# Residue replacements in a nanobody against a Priestia DUF1871 protein

The target is a DUF1871 domain-containing protein from Priestia.

Target sequence: MKGQQWSTRFNDVKETIQSIIYTWNPLSLHASEEYEYEATWILPMVYKVENVESLAIEITDILNQSFNSTLIKEECIGIAQQIWEQIRE

Starting nanobody, numbered sequentially along the chain: ELQLVESGGGLVQAGGSLTVSCAASGDISSLGAMGWSRQAPGKERELVAEITRDGNTRYADTVKGRFTISRDNAKNTLYLQMNSLKPEDTAMYYCAARTNADGIPTVHWGQGTQVTVSG

Co-folded model of the target and the binder:
Amino acid sequence: MKGQQWSTRFNDVKETIQSIIYTWNPLSLHASEEYEYEATWILPMVYKVENVESLAIEITDILNQSFNSTLIKEECIGIAQQIWEQIRE
Amino acid sequence: ELQLVESGGGLVQAGGSLTVSCAASGDISSLGAMGWSRQAPGKERELVAEITRDGNTRYADTVKGRFTISRDNAKNTLYLQMNSLKPEDTAMYYCAARTNADGIPTVHWGQGTQVTVSG
């Protein structure tokens, strides 16, 4: 883990979310930039929701609506926890 | 091999309106989300607006209330209506579409159309 590259800039936070999602890569996309739209919409939800479970619901909905996919909240909990820890805490 | 071609860019005065279009080479009714991004010189690309297959829309805060995304499935075309334009809206505008043909997600991008707001 590269622990000292935290940034409060919107684009740096977005790229962090993008990278976390791409490491998991639930949709088997070929580059992290292909999750850019989804990372963009997830970013404000990180600050609006009250807990990790609600964040997982938002992530699930955003990915499924973008790609017509069928992910479930339980698949997204681990990623939601990672995003929460790196971005919100 | 979906192809996306943007058009309708140009020079417009601040406060004016402009619609950019994205013509798809195939049927867009079965695609996932489509959207518009923009990139100004020296800046990173930013997502402007997205519309899902079900018609749900999302907008960046910088354009909310001024821009409207829509899709016309009969014409296989995505639109971005831009009102109350500001010099800060000057950018290359790119169309993108998500697909999930046969359960295989893919992202397609267009080449962009230039919008210049003088003011």

All structures and binding effects described here are computed rather than measured.

## Design 1: R to G at position 98

The binder's R98, in CDR3, forms a salt bridge with target E38, hydrogen-bonds to the target's E34 backbone and lies against its Y37, S66 and F67. The predicted result is a setback, so the starting design stays. No reliable binding pose emerges, probably because glycine has no side chain to supply either charge or packing.

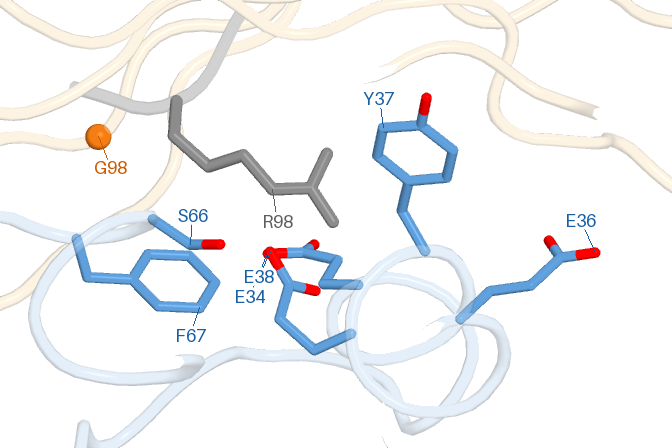
R to G at position 98 near target E34, Y37 and E38, with the old side chain gray, the new orange and target residues blue. Only one of the repeated predictions is pictured each time, with dashes for its possible hydrogen bonds; the text follows the consensus of the predictions, so the two can differ.

## Design 2: G to I at position 32

G32, in CDR1, only grazes target S66 and N68. Grafting isoleucine onto the starting design loosens its predicted grip, so glycine stays. The binder's placement becomes uncertain; perhaps the loop cannot accommodate a branched side chain here.

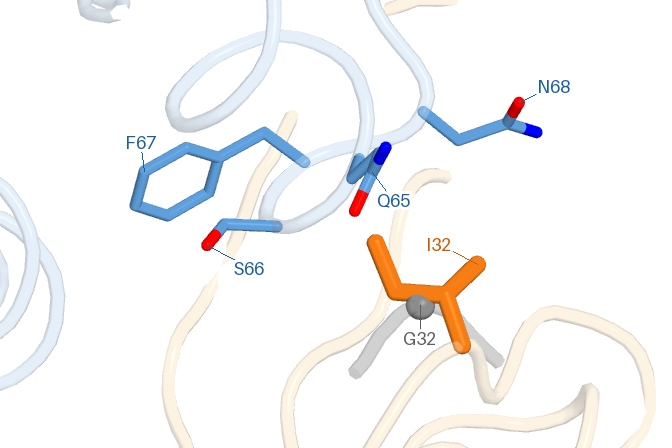
G to I at position 32, near target S66 and N68.

## Design 3: R to K at position 58, Y to F at position 59

In CDR2, R58 rests on target W41, which binder Y59 just brushes. Predicted affinity after both replacements is about the same, and neither is kept. K58 and F59 preserve those contacts, as conservative replacements often do. Elsewhere, binder V107 gains target L29, while binder E44 loses packing with target N11 and binder E50 its hydrogen bond to target S66.

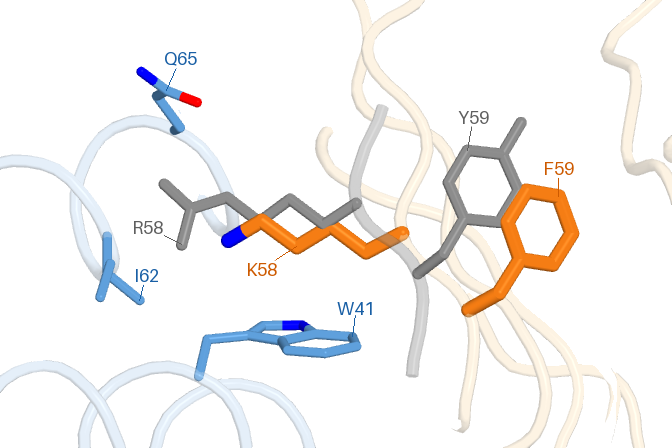
R to K at position 58 and Y to F at position 59, near target W41.

## Design 4: A to L at position 33

A33, in CDR1, sits against target S66, and their backbones share a hydrogen bond. Following the replacement, the complex shows improved predicted binding, making this the best design so far.

L33 keeps both interactions and also reaches target Y37. Covering that aromatic ring with a larger hydrophobic side chain likely outweighs the loss of a hydrogen bond from the binder's G35 backbone to the same tyrosine.

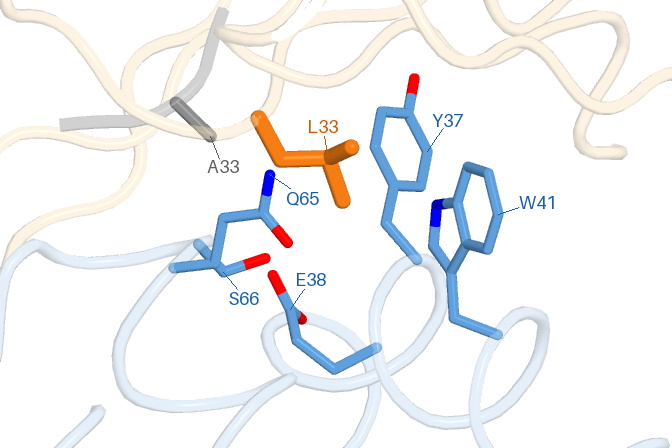
A to L at position 33, near target Y37 and S66.

## Design 5: R to K at positions 53 and 58

In CDR2, R53 hardly reaches target N68, while R58 now lies against target T40 and W41. In summary, the prediction is a large improvement, and both lysines carry forward.

K53 hydrogen-bonds to target N68, K58 retains the packing, and binder E50 gains a hydrogen bond to target T40. Lysine's smaller charged tip may fit better, but neither replacement can take the credit alone.

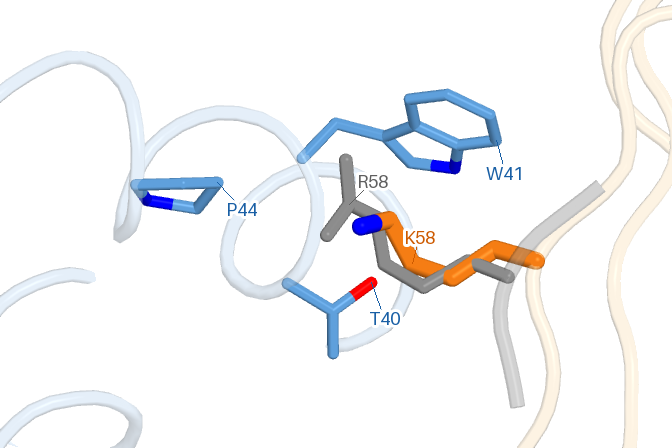
R to K at position 58, near target T40, W41 and P44.

## Design 6: K to Y at position 58, P to A at position 105

K58 contacts target T40 and W41, and P105, in CDR3, nestles against target L27 and F67. Adding these replacements to the best design so far greatly loosens its modelled grip, and both are dropped.

A105 keeps proline's partners, but Y58 loses target W41, and binder E50 loses its bond to target T40. Those losses may contribute, as may a more flexible CDR3.

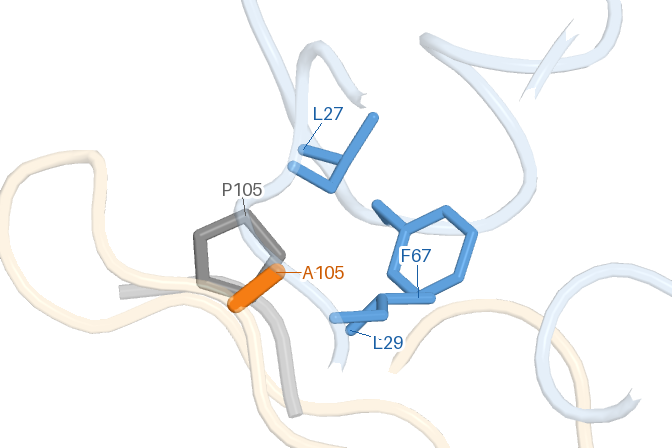
P to A at position 105, near target L27, L29 and F67.

## Design 7: S to F at position 29, K to R at position 53

S29, in CDR1, has no lasting target contact, and K53 hydrogen-bonds to target N68. Computed affinity after this pair improves, making it the best design so far.

Neither F29 nor the restored R53 touches the target consistently, so their contacts don't explain the gain. The backbones of binder framework residues W36 and S37 gain hydrogen bonds to target Y37, which suggests an indirect effect.

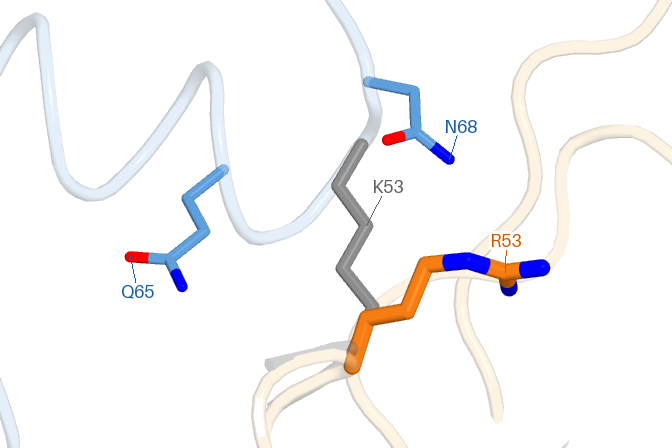
K to R at position 53, near target Q65 and N68.

## Design 8: D to Y at position 54, N to V at position 56

In CDR2, D54 skims target Q65 and N56 leans on target W41. Following these replacements, predicted binding is severely impaired, and neither is kept. The model finds no dependable pose. Aspartate and asparagine often stabilize turns, so the loop's shape may suffer.

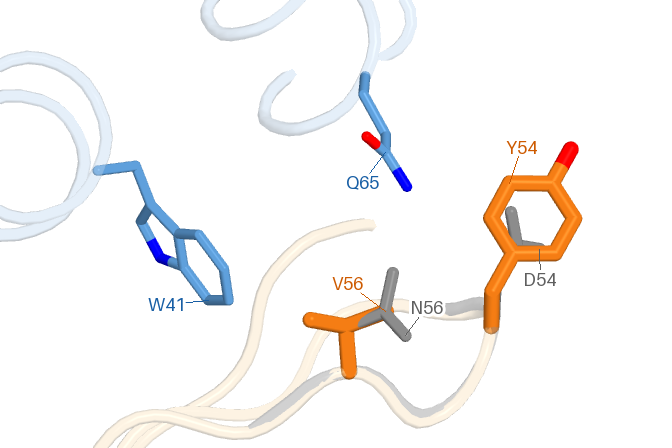
D to Y at position 54 and N to V at position 56, overlaid on the earlier pose near target W41 and Q65.

## Design 9: E to Y at position 50, N to T at position 100

E50, in CDR2, touches target Y37 and W41 and hydrogen-bonds to target T40 and W41. N100, in CDR3, hydrogen-bonds to the target backbone at F67 and N68. The pair is a large predicted setback and is discarded.

The complex cannot be modelled with confidence. Tyrosine may crowd the target's rings, and threonine may fall short of its backbone.

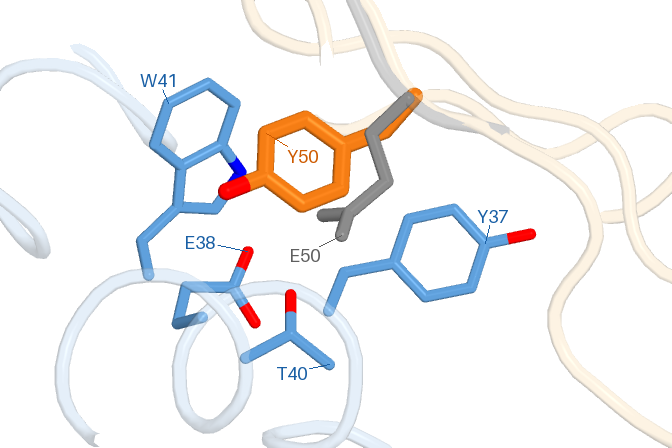
E to Y at position 50, overlaid on the earlier pose near target Y37, T40 and W41.

## Design 10: G to I at position 35, E to H at position 50

G35, in CDR1, lightly touches target Y37, while E50 bonds to target T40 and W41. Grafting both replacements onto the best design so far sharply weakens its predicted grip, so neither stays.

I35 and H50 both contact target Y37, with H50 hydrogen-bonding to it. However, glutamate's hydrogen bonds vanish, along with backbone bonds from binder S30, W36 and S37. The new contacts apparently cannot replace that network.

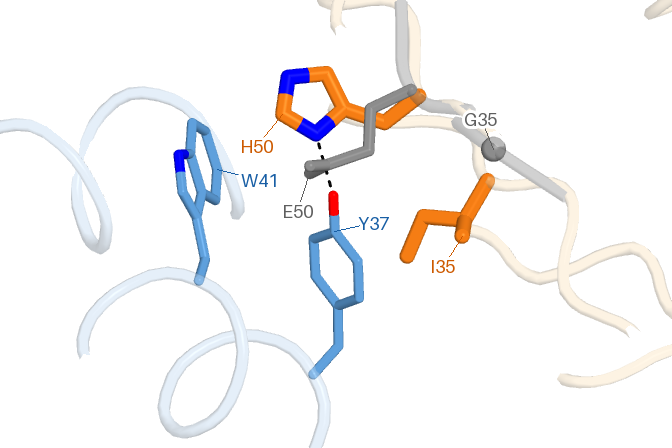
G to I at position 35 and E to H at position 50 near target Y37 and W41, with the old binder overlaid on the new pose.

## Design 11: K to Y at position 58, R to G at position 98

K58 rests on target T40 and W41, and R98 pairs with target E38. Expected affinity after these replacements is much reduced, and both are rejected. No trustworthy pose remains. Glycine at 98 was already unfavorable alone, so it probably contributes.

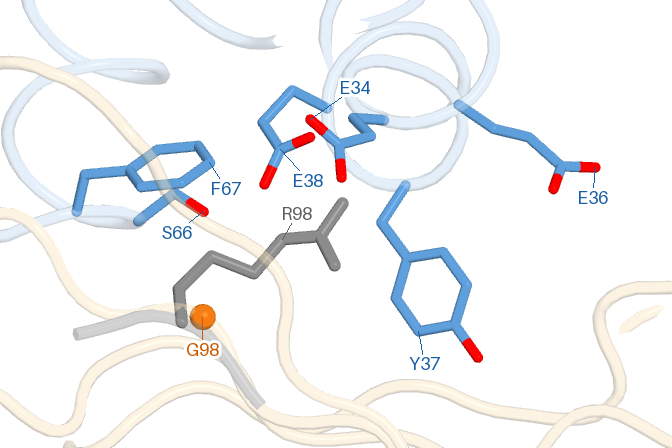
R to G at position 98, overlaid on the earlier pose near target E34, Y37 and E38.

## Design 12: N to R at position 56, P to G at position 105

N56 meets target W41, and P105 covers target L27 and F67. Following the two replacements, modelled binding is far weaker, so neither carries forward. With the pose uncertain, I can only suggest that glycine loosens CDR3 or that arginine crowds the tryptophan.

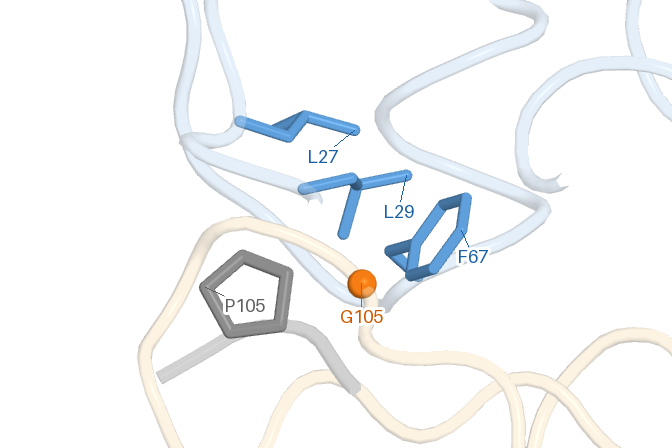
P to G at position 105, overlaid on the earlier pose near target L27 and F67.

## Design 13: R to E at position 98

R98 offers a positive charge to target E38 and a hydrogen bond to the target's E34 backbone. The predicted verdict is a large setback, and arginine stays. No convincing complex forms in the model, plausibly because this acidic patch repels glutamate.

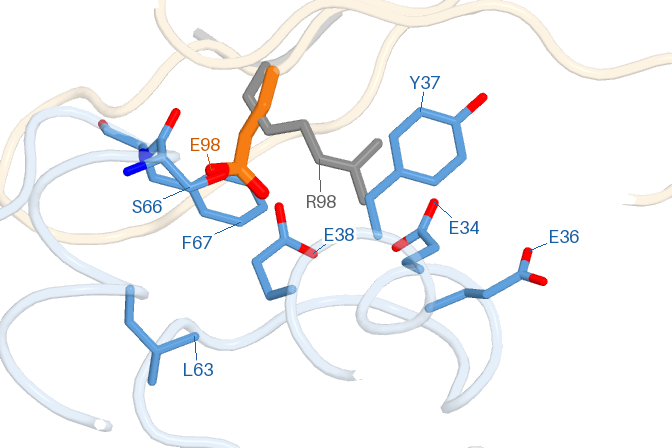
R to E at position 98, overlaid on the earlier pose near target E34, E36 and E38.

## Design 14: P to I at position 105

P105 sits on the hydrophobic patch of target L27 and F67. Putting isoleucine into the best design so far greatly loosens its predicted grip, so proline stays. The binding geometry is unresolved. Since isoleucine is also hydrophobic, proline's compact ring or backbone restraint probably matters.

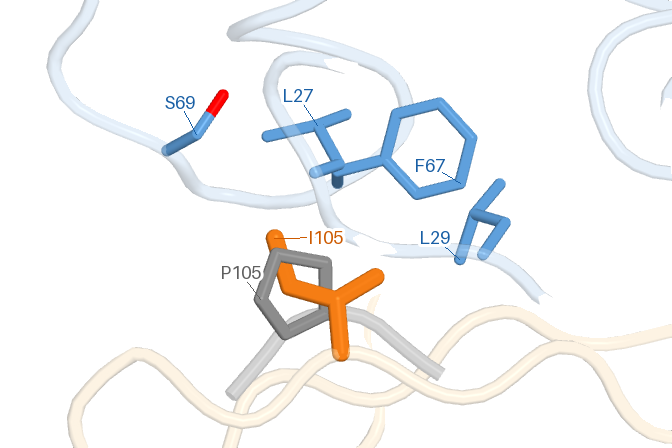
P to I at position 105, near target L27, L29 and F67.

## Design 15: E to S at position 50, R to Y at position 98

E50 hydrogen-bonds to target T40 and W41, and R98 bridges to target E38. Predicted affinity after this pair falls steeply, and it is set aside. The binder has no clear placement. Serine is likely too short for glutamate's bonds, and tyrosine lacks arginine's charge.

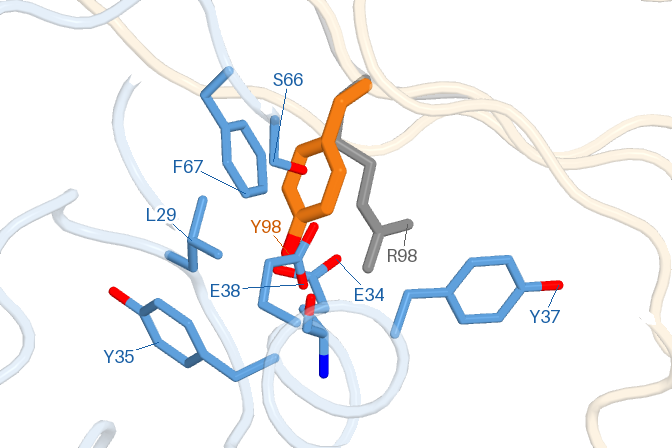
R to Y at position 98, overlaid on the earlier pose near target Y37, E38 and F67.

## Design 16: M to E at position 34, E to M at position 50

M34, in CDR1, scarcely meets target Y37, while E50 engages target Y37, T40 and W41. Following the swap, computed binding is strongly impaired, so it is dropped.

The pose shifts: binder E34 still only grazes target Y37, M50 retains just packing with target W41, and binder S30, L33 and W36 lose backbone hydrogen bonds. Position 34 usually points into a nanobody's core, so a charge there may compound the loss of E50's bonds.

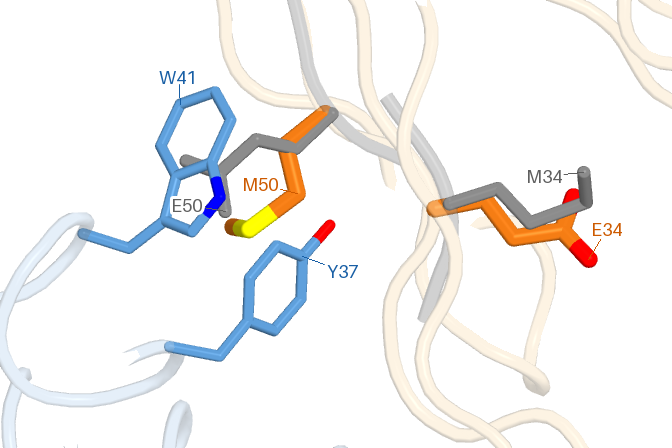
M to E at position 34 and E to M at position 50 near target Y37 and W41, with the old binder overlaid on the new pose.

## Design 17: E to S at position 50, R to L at position 98

E50 and R98 both touch target Y37 while making polar contacts around it. The prediction amounts to a large setback, and both originals stay. No credible pose appears. Leucine could offer packing, but the pair presumably sacrifices too much polar bonding.

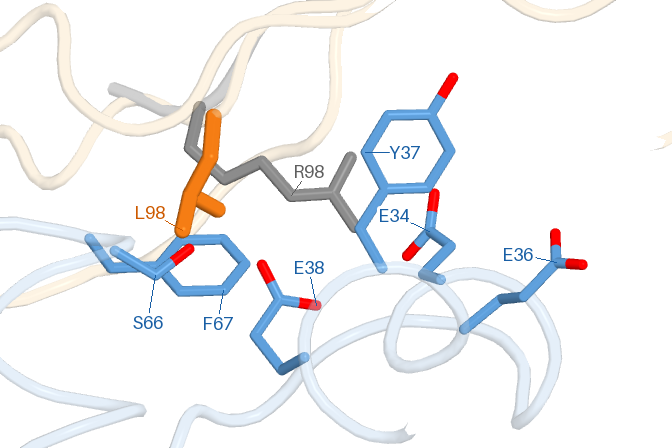
R to L at position 98, overlaid on the earlier pose near target Y37, E38 and F67.

## Design 18: L to Y at position 33, P to Y at position 105

L33 fits against target Y37 and S66, and P105 against target L27 and F67. Grafting both tyrosines onto the best design so far makes its expected grip far weaker, and neither is kept. The model cannot settle on a pose; either ring may be too bulky for its site.

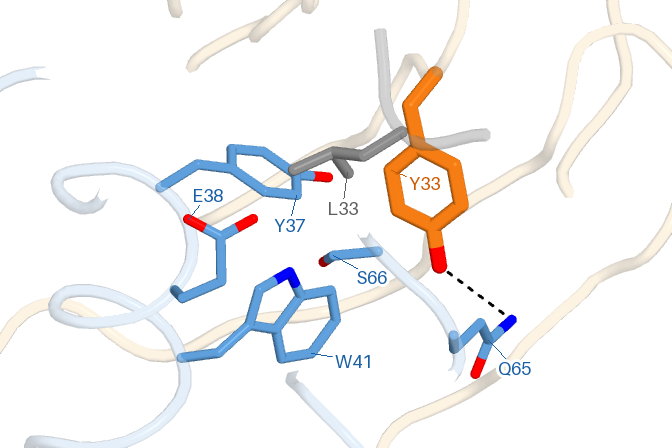
L to Y at position 33, near target Y37, W41 and S66.

## The overall best design

Design 7 is the best overall, with a confidently modelled interface and far better predicted binding than the start. It carries S to F at position 29, A to L at position 33 and R to K at position 58.

Final sequence: ELQLVESGGGLVQAGGSLTVSCAASGDIFSLGLMGWSRQAPGKERELVAEITRDGNTKYADTVKGRFTISRDNAKNTLYLQMNSLKPEDTAMYYCAARTNADGIPTVHWGQGTQVTVSG

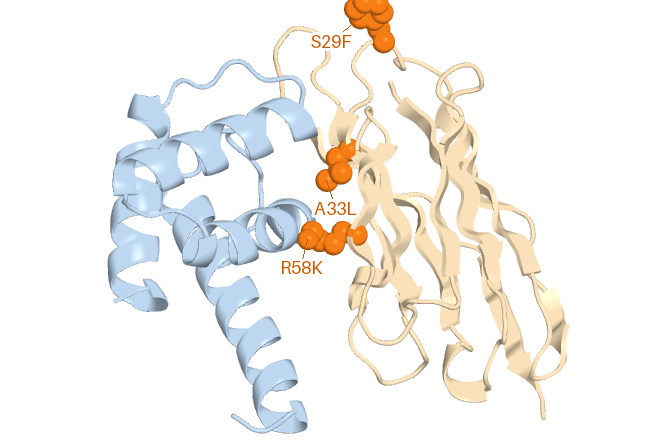
The final complex, with the target pale blue, the binder pale orange and side chains that differ from the start as orange spheres.

## What this target wants from a binder

The predictions favor a binder that surrounds target Y37 and W41 with both packing and hydrogen bonds. Single replacements give the clearest support for three binder residues: positively charged R98 beside target E38, hydrophobic L33 against target Y37 and S66, and compact, rigid P105 on target L27 and F67.

With less certainty, because the evidence comes from paired replacements, they favor hydrogen-bonding E50 and N100, and K58 and N56 against target W41. F29 belongs to the best design but has no clear contact role.

The predictions argue against removing or reversing the charge at binder position 98, replacing P105, or putting isoleucine at 32. Every pair that replaces E50 or puts tyrosine at 58 also has much weaker predicted binding. Extra bulk appears most useful where it reaches a nearby hydrophobic surface while preserving the residue's existing bonds.